Design review of a minibinder against a bacterial lipoyl-binding domain

This site on a bacterial lipoyl-binding domain-containing protein posed a problem of mixed chemistry. The target's nonpolar V35, M36, M38, V40 and P41 lay among acidic side chains, glutamines and exposed backbone groups, so a binder had to cover greasy surface without stranding polar atoms away from water.

Target sequence: MSEQIELQTSGNMWKVLVKVGDTVTQGQDLFIMEVMKMEVPHQAGISGTVVEVNVKEGEEGLDAGMIAIVIE

The starting binder was an 83-residue helical protein: GDVEREARRYARELRRDPGSVNAQQRFQVFMIEQIARLAALRDAGGDADAVERLKDRIFRLMGEVAQYSPKLERIYRRNRARA

Computed backbone of the complex, before any changes:
Amino acid sequence: MSEQIELQTSGNMWKVLVKVGDTVTQGQDLFIMEVMKMEVPHQAGISGTVVEVNVKEGEEGLDAGMIAIVIE
Amino acid sequence: GDVEREARRYARELRRDPGSVNAQQRFQVFMIEQIARLAALRDAGGDADAVERLKDRIFRLMGEVAQYSPKLERIYRRNRARA
Repeated sequence: MSEQIELQTSGNMWKVLVKVGDTVTQGQDLFIMEVMKMEVPHQAGISGTVVEVNVKEGEEGLDAGMIAIVIE
Repeated sequence: GDVEREARRYARELRRDPGSVNAQQRFQVFMIEQIARLAALRDAGGDADAVERLKDRIFRLMGEVAQYSPKLERIYRRNRARA
């Protein structure tokens, strides 16, 4: 089973909390977006291993629809 | 409206089972959707007062539901402090 974590909003990447190879559990925060001064955490929907991280802390002007993290 | 009704449903779920990972995640996804609507309104050049009213509404909804989950309350407090 796999999950692609898509950015749901435009905004800036404030923190990335995981790296390729990490094991995550359902509900675990993966990264935190900054959107209009709000911290907006995005969570794993499944448990698994992080196989892709396509975002970096401090990255600005990210678009909704981008695949930020892939879990397998 | 419909948004407030849906938020009350999440509040009831979390009140019944404050440790429910599924309920916490469903509410967080719901809130991300509301924040996405807020960002889209601003990006489309929406009226500044309308953007501020929607932002205030989102914070109220966060606060009402967050009281039933320690994780959600911490997120709410951080966002309140930044606003």

All structures and effects on binding described here came from computation, not experiment. Each mutant was built on, and compared with, the best design so far, called the reference.

Mutant 1. R78→K was predicted to match the reference in binding. In binder helix 4, arginine had rested against target E39 and formed a salt bridge with it, and lysine did both as well. Either positive side chain apparently served. The reference kept R78.

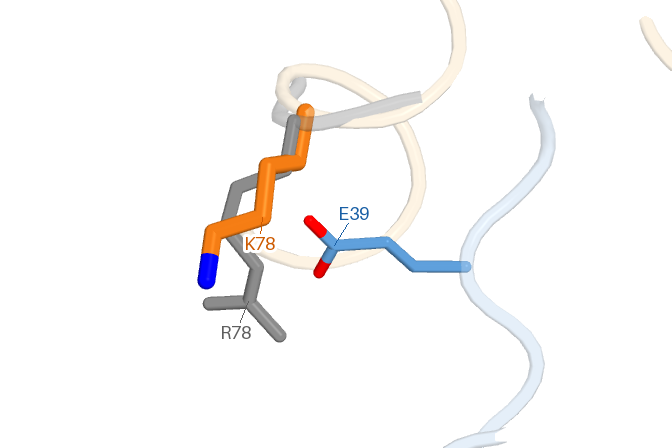
R78→K beside target E39, with the old side chain gray, the new one orange and the target blue. Dashes in these pictures mark polar contacts in a single prediction; only those that persist from model to model count as bonds in the text.

Mutant 2. A39→V rendered the binder more potent in predicted binding. The helix 2 alanine had only grazed target S10, V35 and M36, and valine added a light touch on T9. Slightly fuller coverage may have outweighed the loss of binder D43's hydrogen bond to target S10. This mutant became the reference.

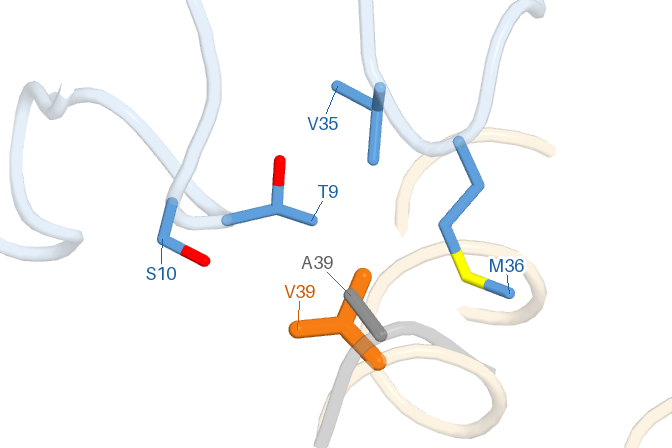
A39→V among target T9, S10, V35 and M36.

Mutant 3. The K71→S mutant's affinity was estimated to be lower than the reference's. From helix 4, lysine had formed a salt bridge with target D29 and a hydrogen bond to the G27 backbone. Serine, short and uncharged, made no lasting contact, and new contacts by binder Q25 and Q28 evidently did not compensate. K71 stayed.

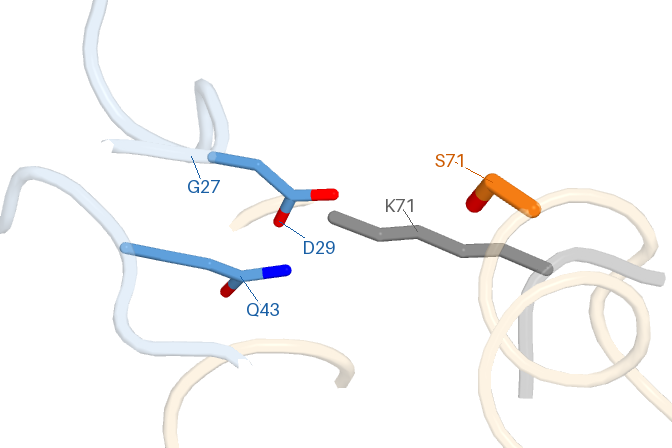
K71→S with target G27, D29 and Q43.

Mutant 4. The modelled affinity of N79→R came out far behind the reference's. The helix 4 asparagine had lain against target M38 and E39 and hydrogen-bonded to the E39 backbone. Arginine kept only the packing with E39, and other contacts rearranged, with binder R82 losing its bond to the target K37 backbone. A compact amide probably fitted where a long side chain could not. N79 stayed.

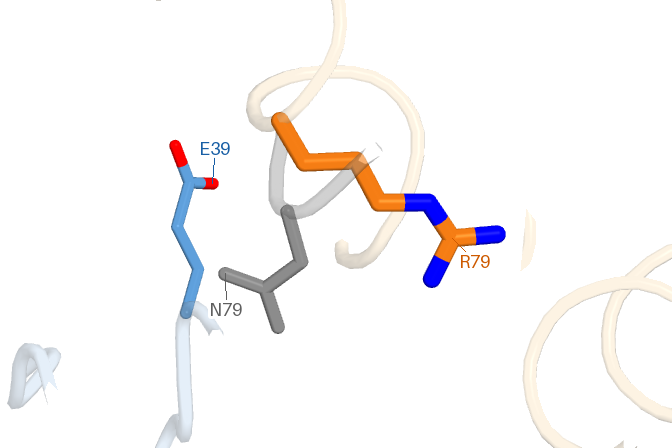
N79→R near target E39, with the old binder laid onto the new pose.

Mutant 5. Q28→N outperformed the reference in predicted binding. Glutamine in helix 2 had leaned on target Q43. Asparagine kept that contact and added a hydrogen bond to the target P41 backbone, presumably because one less methylene placed the amide better. This mutant, carrying V39 and N28, became the reference.

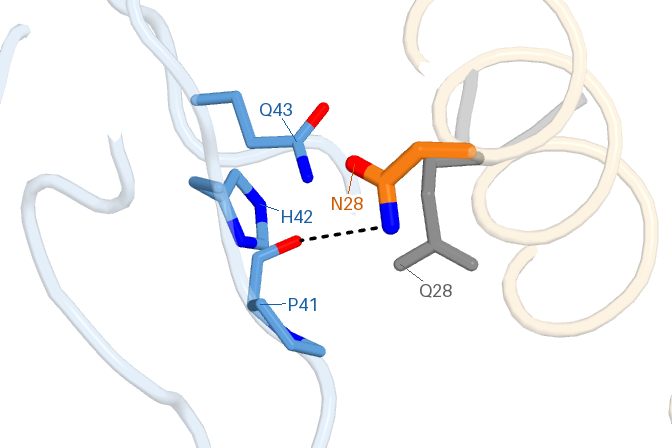
Q28→N with target P41, H42 and Q43.

Mutant 6. E13→L was computed to make the binder more potent at binding the target. Neither residue at this helix 1 position held a target contact, and binder Q25 lost its hydrogen bond to target Q26, so the contacts did not explain the gain. L13 joined V39 and N28 in the reference.

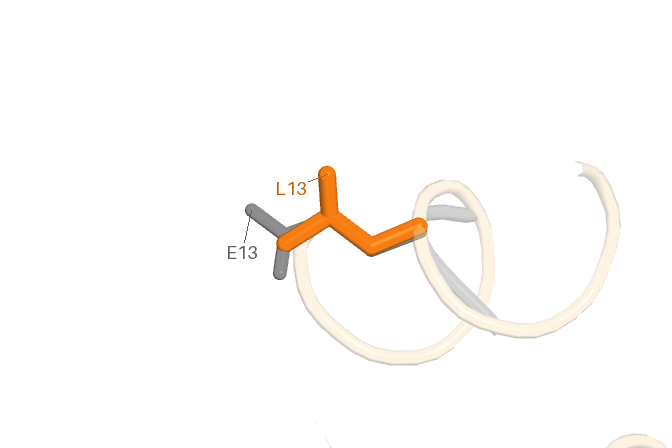
E13→L, with no target residue near enough to draw.

Mutant 7. The affinity of I35→V was estimated to fall below the reference's. In helix 2, both side chains sat against target V35, M38 and V40, while hydrogen bonds shifted around binder N22 and Q25. With one carbon fewer, valine probably filled this hydrophobic patch less completely. I35 was retained.

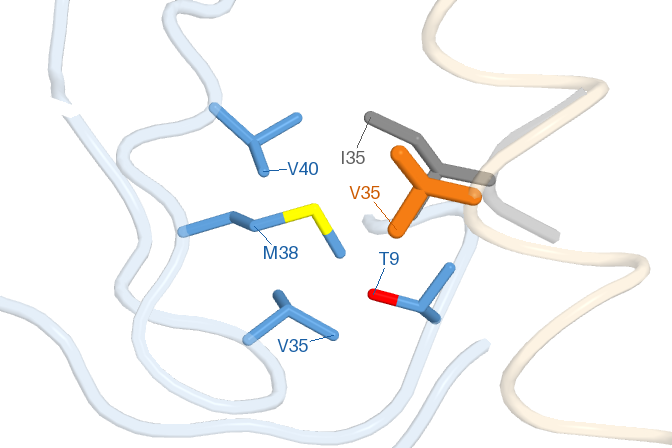
Binder I35→V against target T9, V35, M38 and V40.

Mutant 8. In predicted affinity, D49→A came out even with the reference. Neither aspartate nor alanine engaged the target from this helix 3 position, consistent with the charge mattering little there. The swap was not kept.

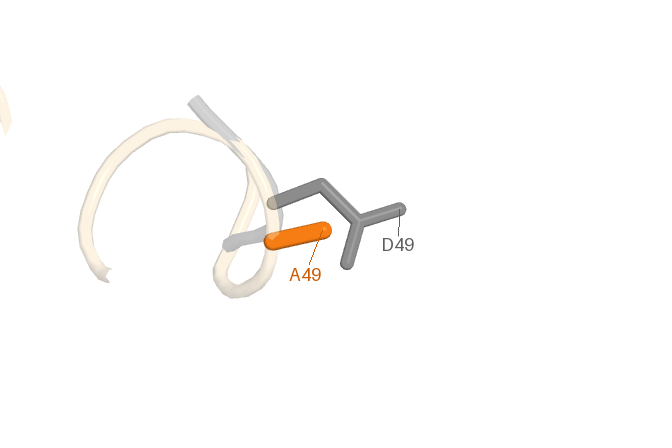
D49→A, with no target residue within drawing range.

Mutant 9. S20→D matched the reference in modelled binding. This binder loop position had no stable target contact before or after, so the added charge seemingly met neither a partner nor much repulsion. S20 stayed.

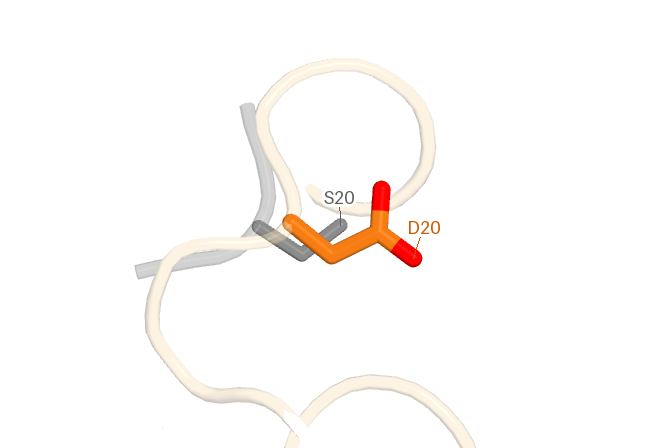
S20→D, with no target residue close enough to appear.

Mutant 10. R78→S left the binder less potent in predicted binding. Serine still hydrogen-bonded to target E39 but gave up arginine's salt bridge and packing, and binder R82 shifted its packing from target E39 to K37. Together with the tolerated lysine, this suggested that position 78 needed a long, positive side chain. R78 stayed.

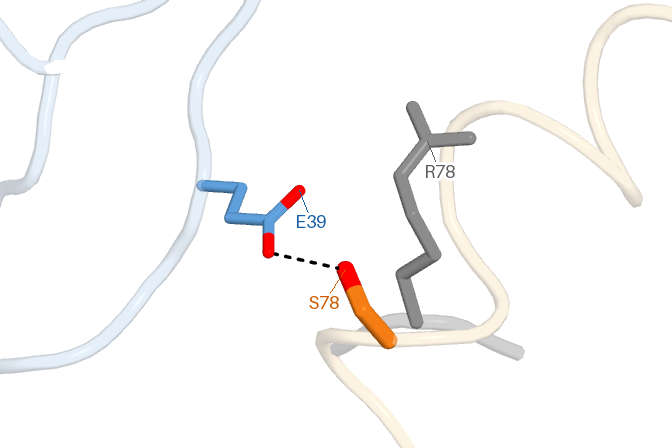
R78→S beside target E39.

Mutant 11. The Q25→S mutant's estimated affinity was lower than the reference's. Glutamine in helix 2 had rested on target G27, whereas serine only brushed G27 and Q43. Hydrogen bonds from binder N22 to target Q26 and from binder Q24 to target Q43 also disappeared. Serine was probably too short to support this polar region, and Q25 stayed.

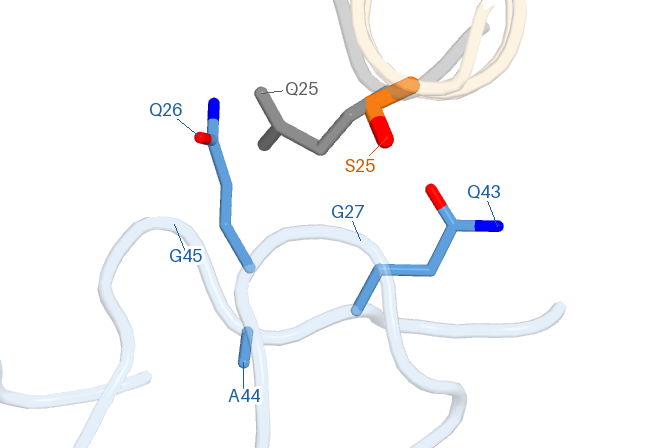
Q25→S with target Q26, G27, Q43, A44 and G45.

Mutant 12. The computed affinity of N28→Y came out far behind the reference's. Tyrosine still hydrogen-bonded to the target P41 backbone but lay against P41 instead of Q43, while binder I32 and V39 lost contact with target H42 and T9, respectively. The bulky ring may have displaced helix 2, which would explain why keeping the bond was not enough. N28 stayed.

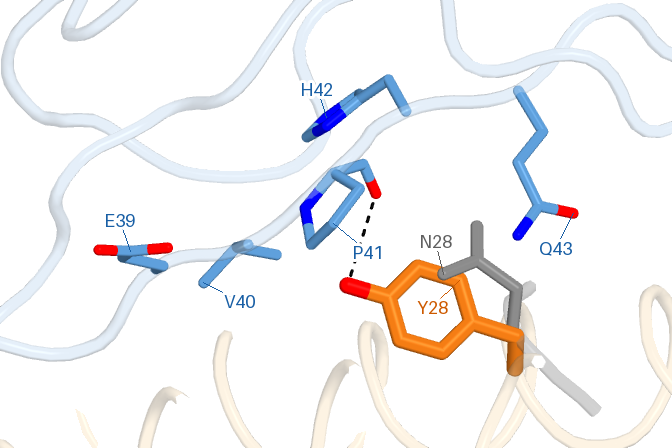
N28→Y along target E39, V40, P41, H42 and Q43.

Mutant 13. Q25→H was predicted to bind on a par with the reference. Histidine kept the contact with target G27, reached Q43 and G45, and hydrogen-bonded to Q43. Unlike serine, it seemed large enough to replace glutamine, although its extra contacts brought no clear gain. Q25 was retained.

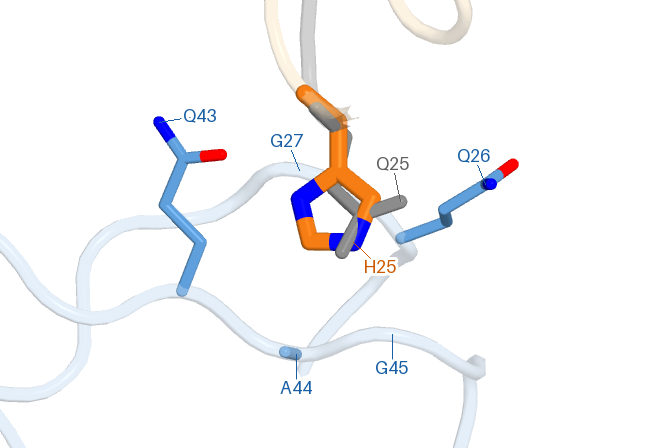
Q25→H with target Q26, G27, Q43, A44 and G45.

Mutant 14. N28→I rendered the binder far less potent in modelled binding. Isoleucine's side chain could not hydrogen-bond to the target P41 backbone and only skimmed P41 and Q43. Binder V21 and Q24 also lost their contacts with target Q26 and Q43, respectively. A branched hydrocarbon appeared ill suited to this polar spot, and N28 stayed.

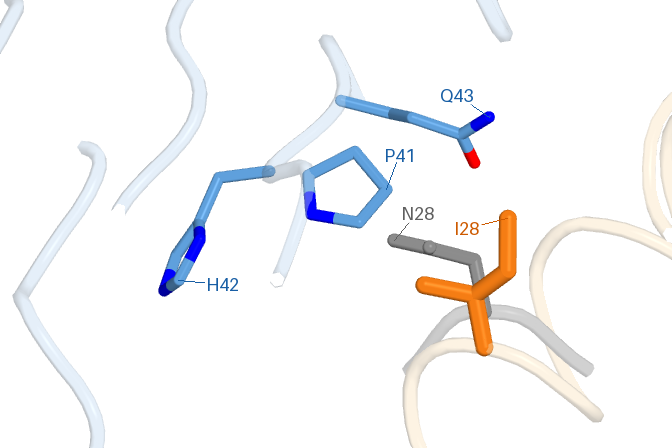
N28→I near target P41, H42 and Q43.

Mutant 15. The affinity of I35→K was estimated to be far below the reference's. Lysine still touched target M38 and gained a hydrogen bond to the E39 backbone, but abandoned target V35 and V40. Binder Q24, I32 and V39 lost contacts too. Placing a charge on the hydrophobic patch probably cost much more than the new bond returned. I35 stayed.

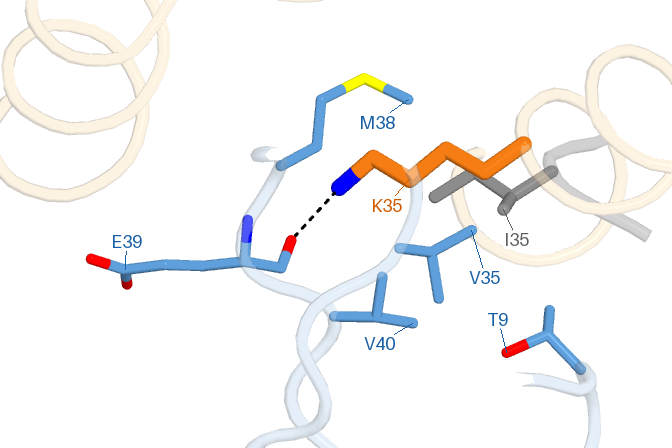
Binder I35→K against target T9, V35, M38, E39 and V40.

Mutant 16. Set against the reference, N28→E came out behind in predicted affinity. Glutamate stayed against target Q43 and hydrogen-bonded to it, but lost the P41 backbone bond and brought negative charge near target D29, where repulsion was likely. Binder Q24 also lost its bond to target Q43. N28 was kept.

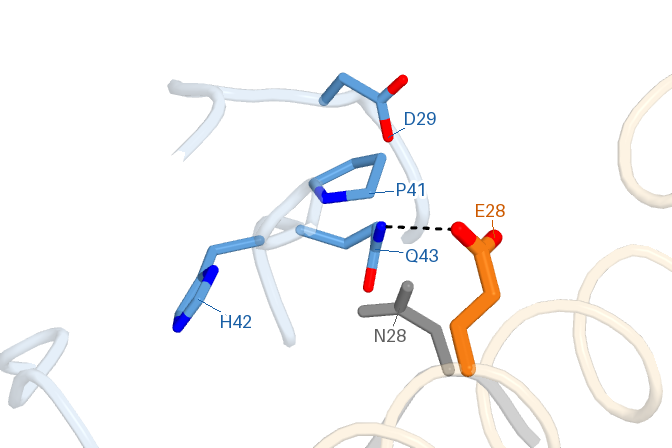
N28→E with target D29, P41, H42 and Q43.

Mutant 17. R82→T matched the reference in computed binding. The helix 4 arginine had formed salt bridges with target E34 and E39, lain against E39 and hydrogen-bonded to the K37 backbone. Threonine kept only the backbone bond. Those salt bridges apparently added little, perhaps because binder R78 already paired with target E39. R82 stayed.

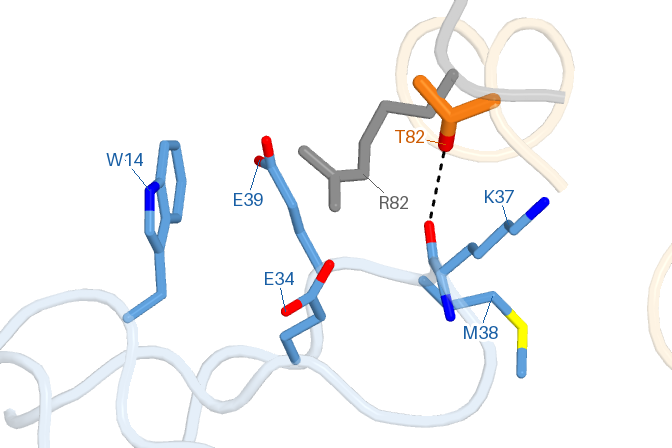
R82→T with target W14, E34, K37, M38 and E39.

Mutant 18. K55→W made the binder neither more nor less potent in predicted binding. In helix 3, tryptophan preserved lysine's hydrogen bond to the target M36 backbone and its contact with M38, and also lay against M36. Elsewhere, gains and losses may have cancelled: binder I58, for example, met target M38 as binder F59 left it. K55 stayed.

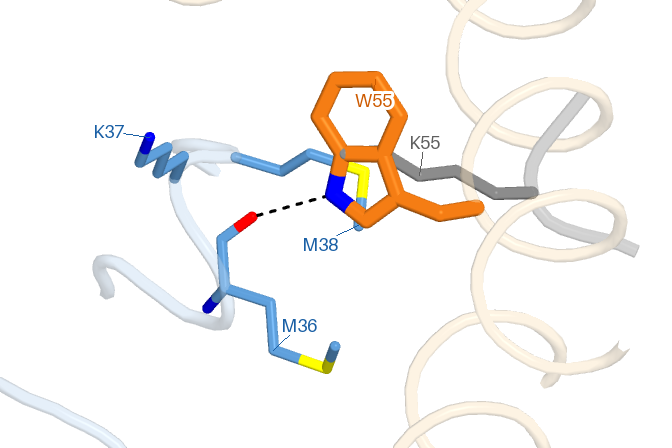
K55→W beside target M36, K37 and M38.

The best design overall carried E13→L, Q28→N and A39→V. It was predicted to bind far better than the starting binder, and its interface was modelled with confidence.

Final sequence: GDVEREARRYARLLRRDPGSVNAQQRFNVFMIEQIARLVALRDAGGDADAVERLKDRIFRLMGEVAQYSPKLERIYRRNRARA

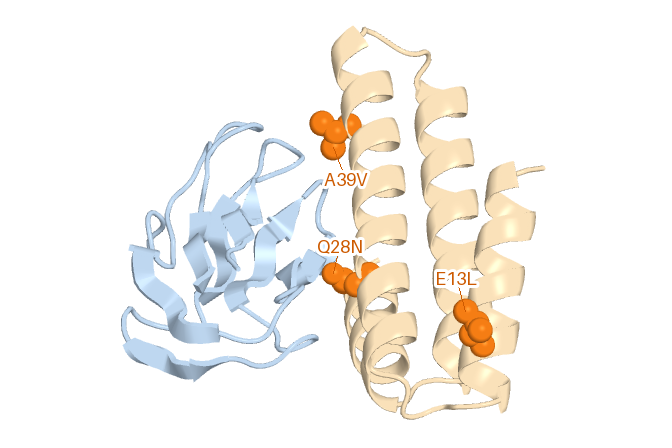
The final complex, with the target pale blue, the binder pale orange and the side chains from E13→L, Q28→N and A39→V as orange spheres.

For this target, the predictions favored nonpolar side chains from helix 2 over the hydrophobic patch: isoleucine at binder position 35 against target V35, M38 and V40, and valine over alanine at 39, near target T9. They favored compact amides facing exposed backbone, with binder N28 bonding to target P41 and binder N79 to target E39. Long, positive side chains were preferred at binder 71 and 78, opposite target D29 and E39, and glutamine or histidine at binder 25. Leucine at binder 13 helped for no visible reason, while positions 20, 49, 55 and 82 each tolerated the one swap tried. The predictions argued against serine at binder 25, 71 or 78, valine at 35 and an acid at 28, and most strongly against tyrosine or isoleucine at 28, lysine at 35 and arginine at 79.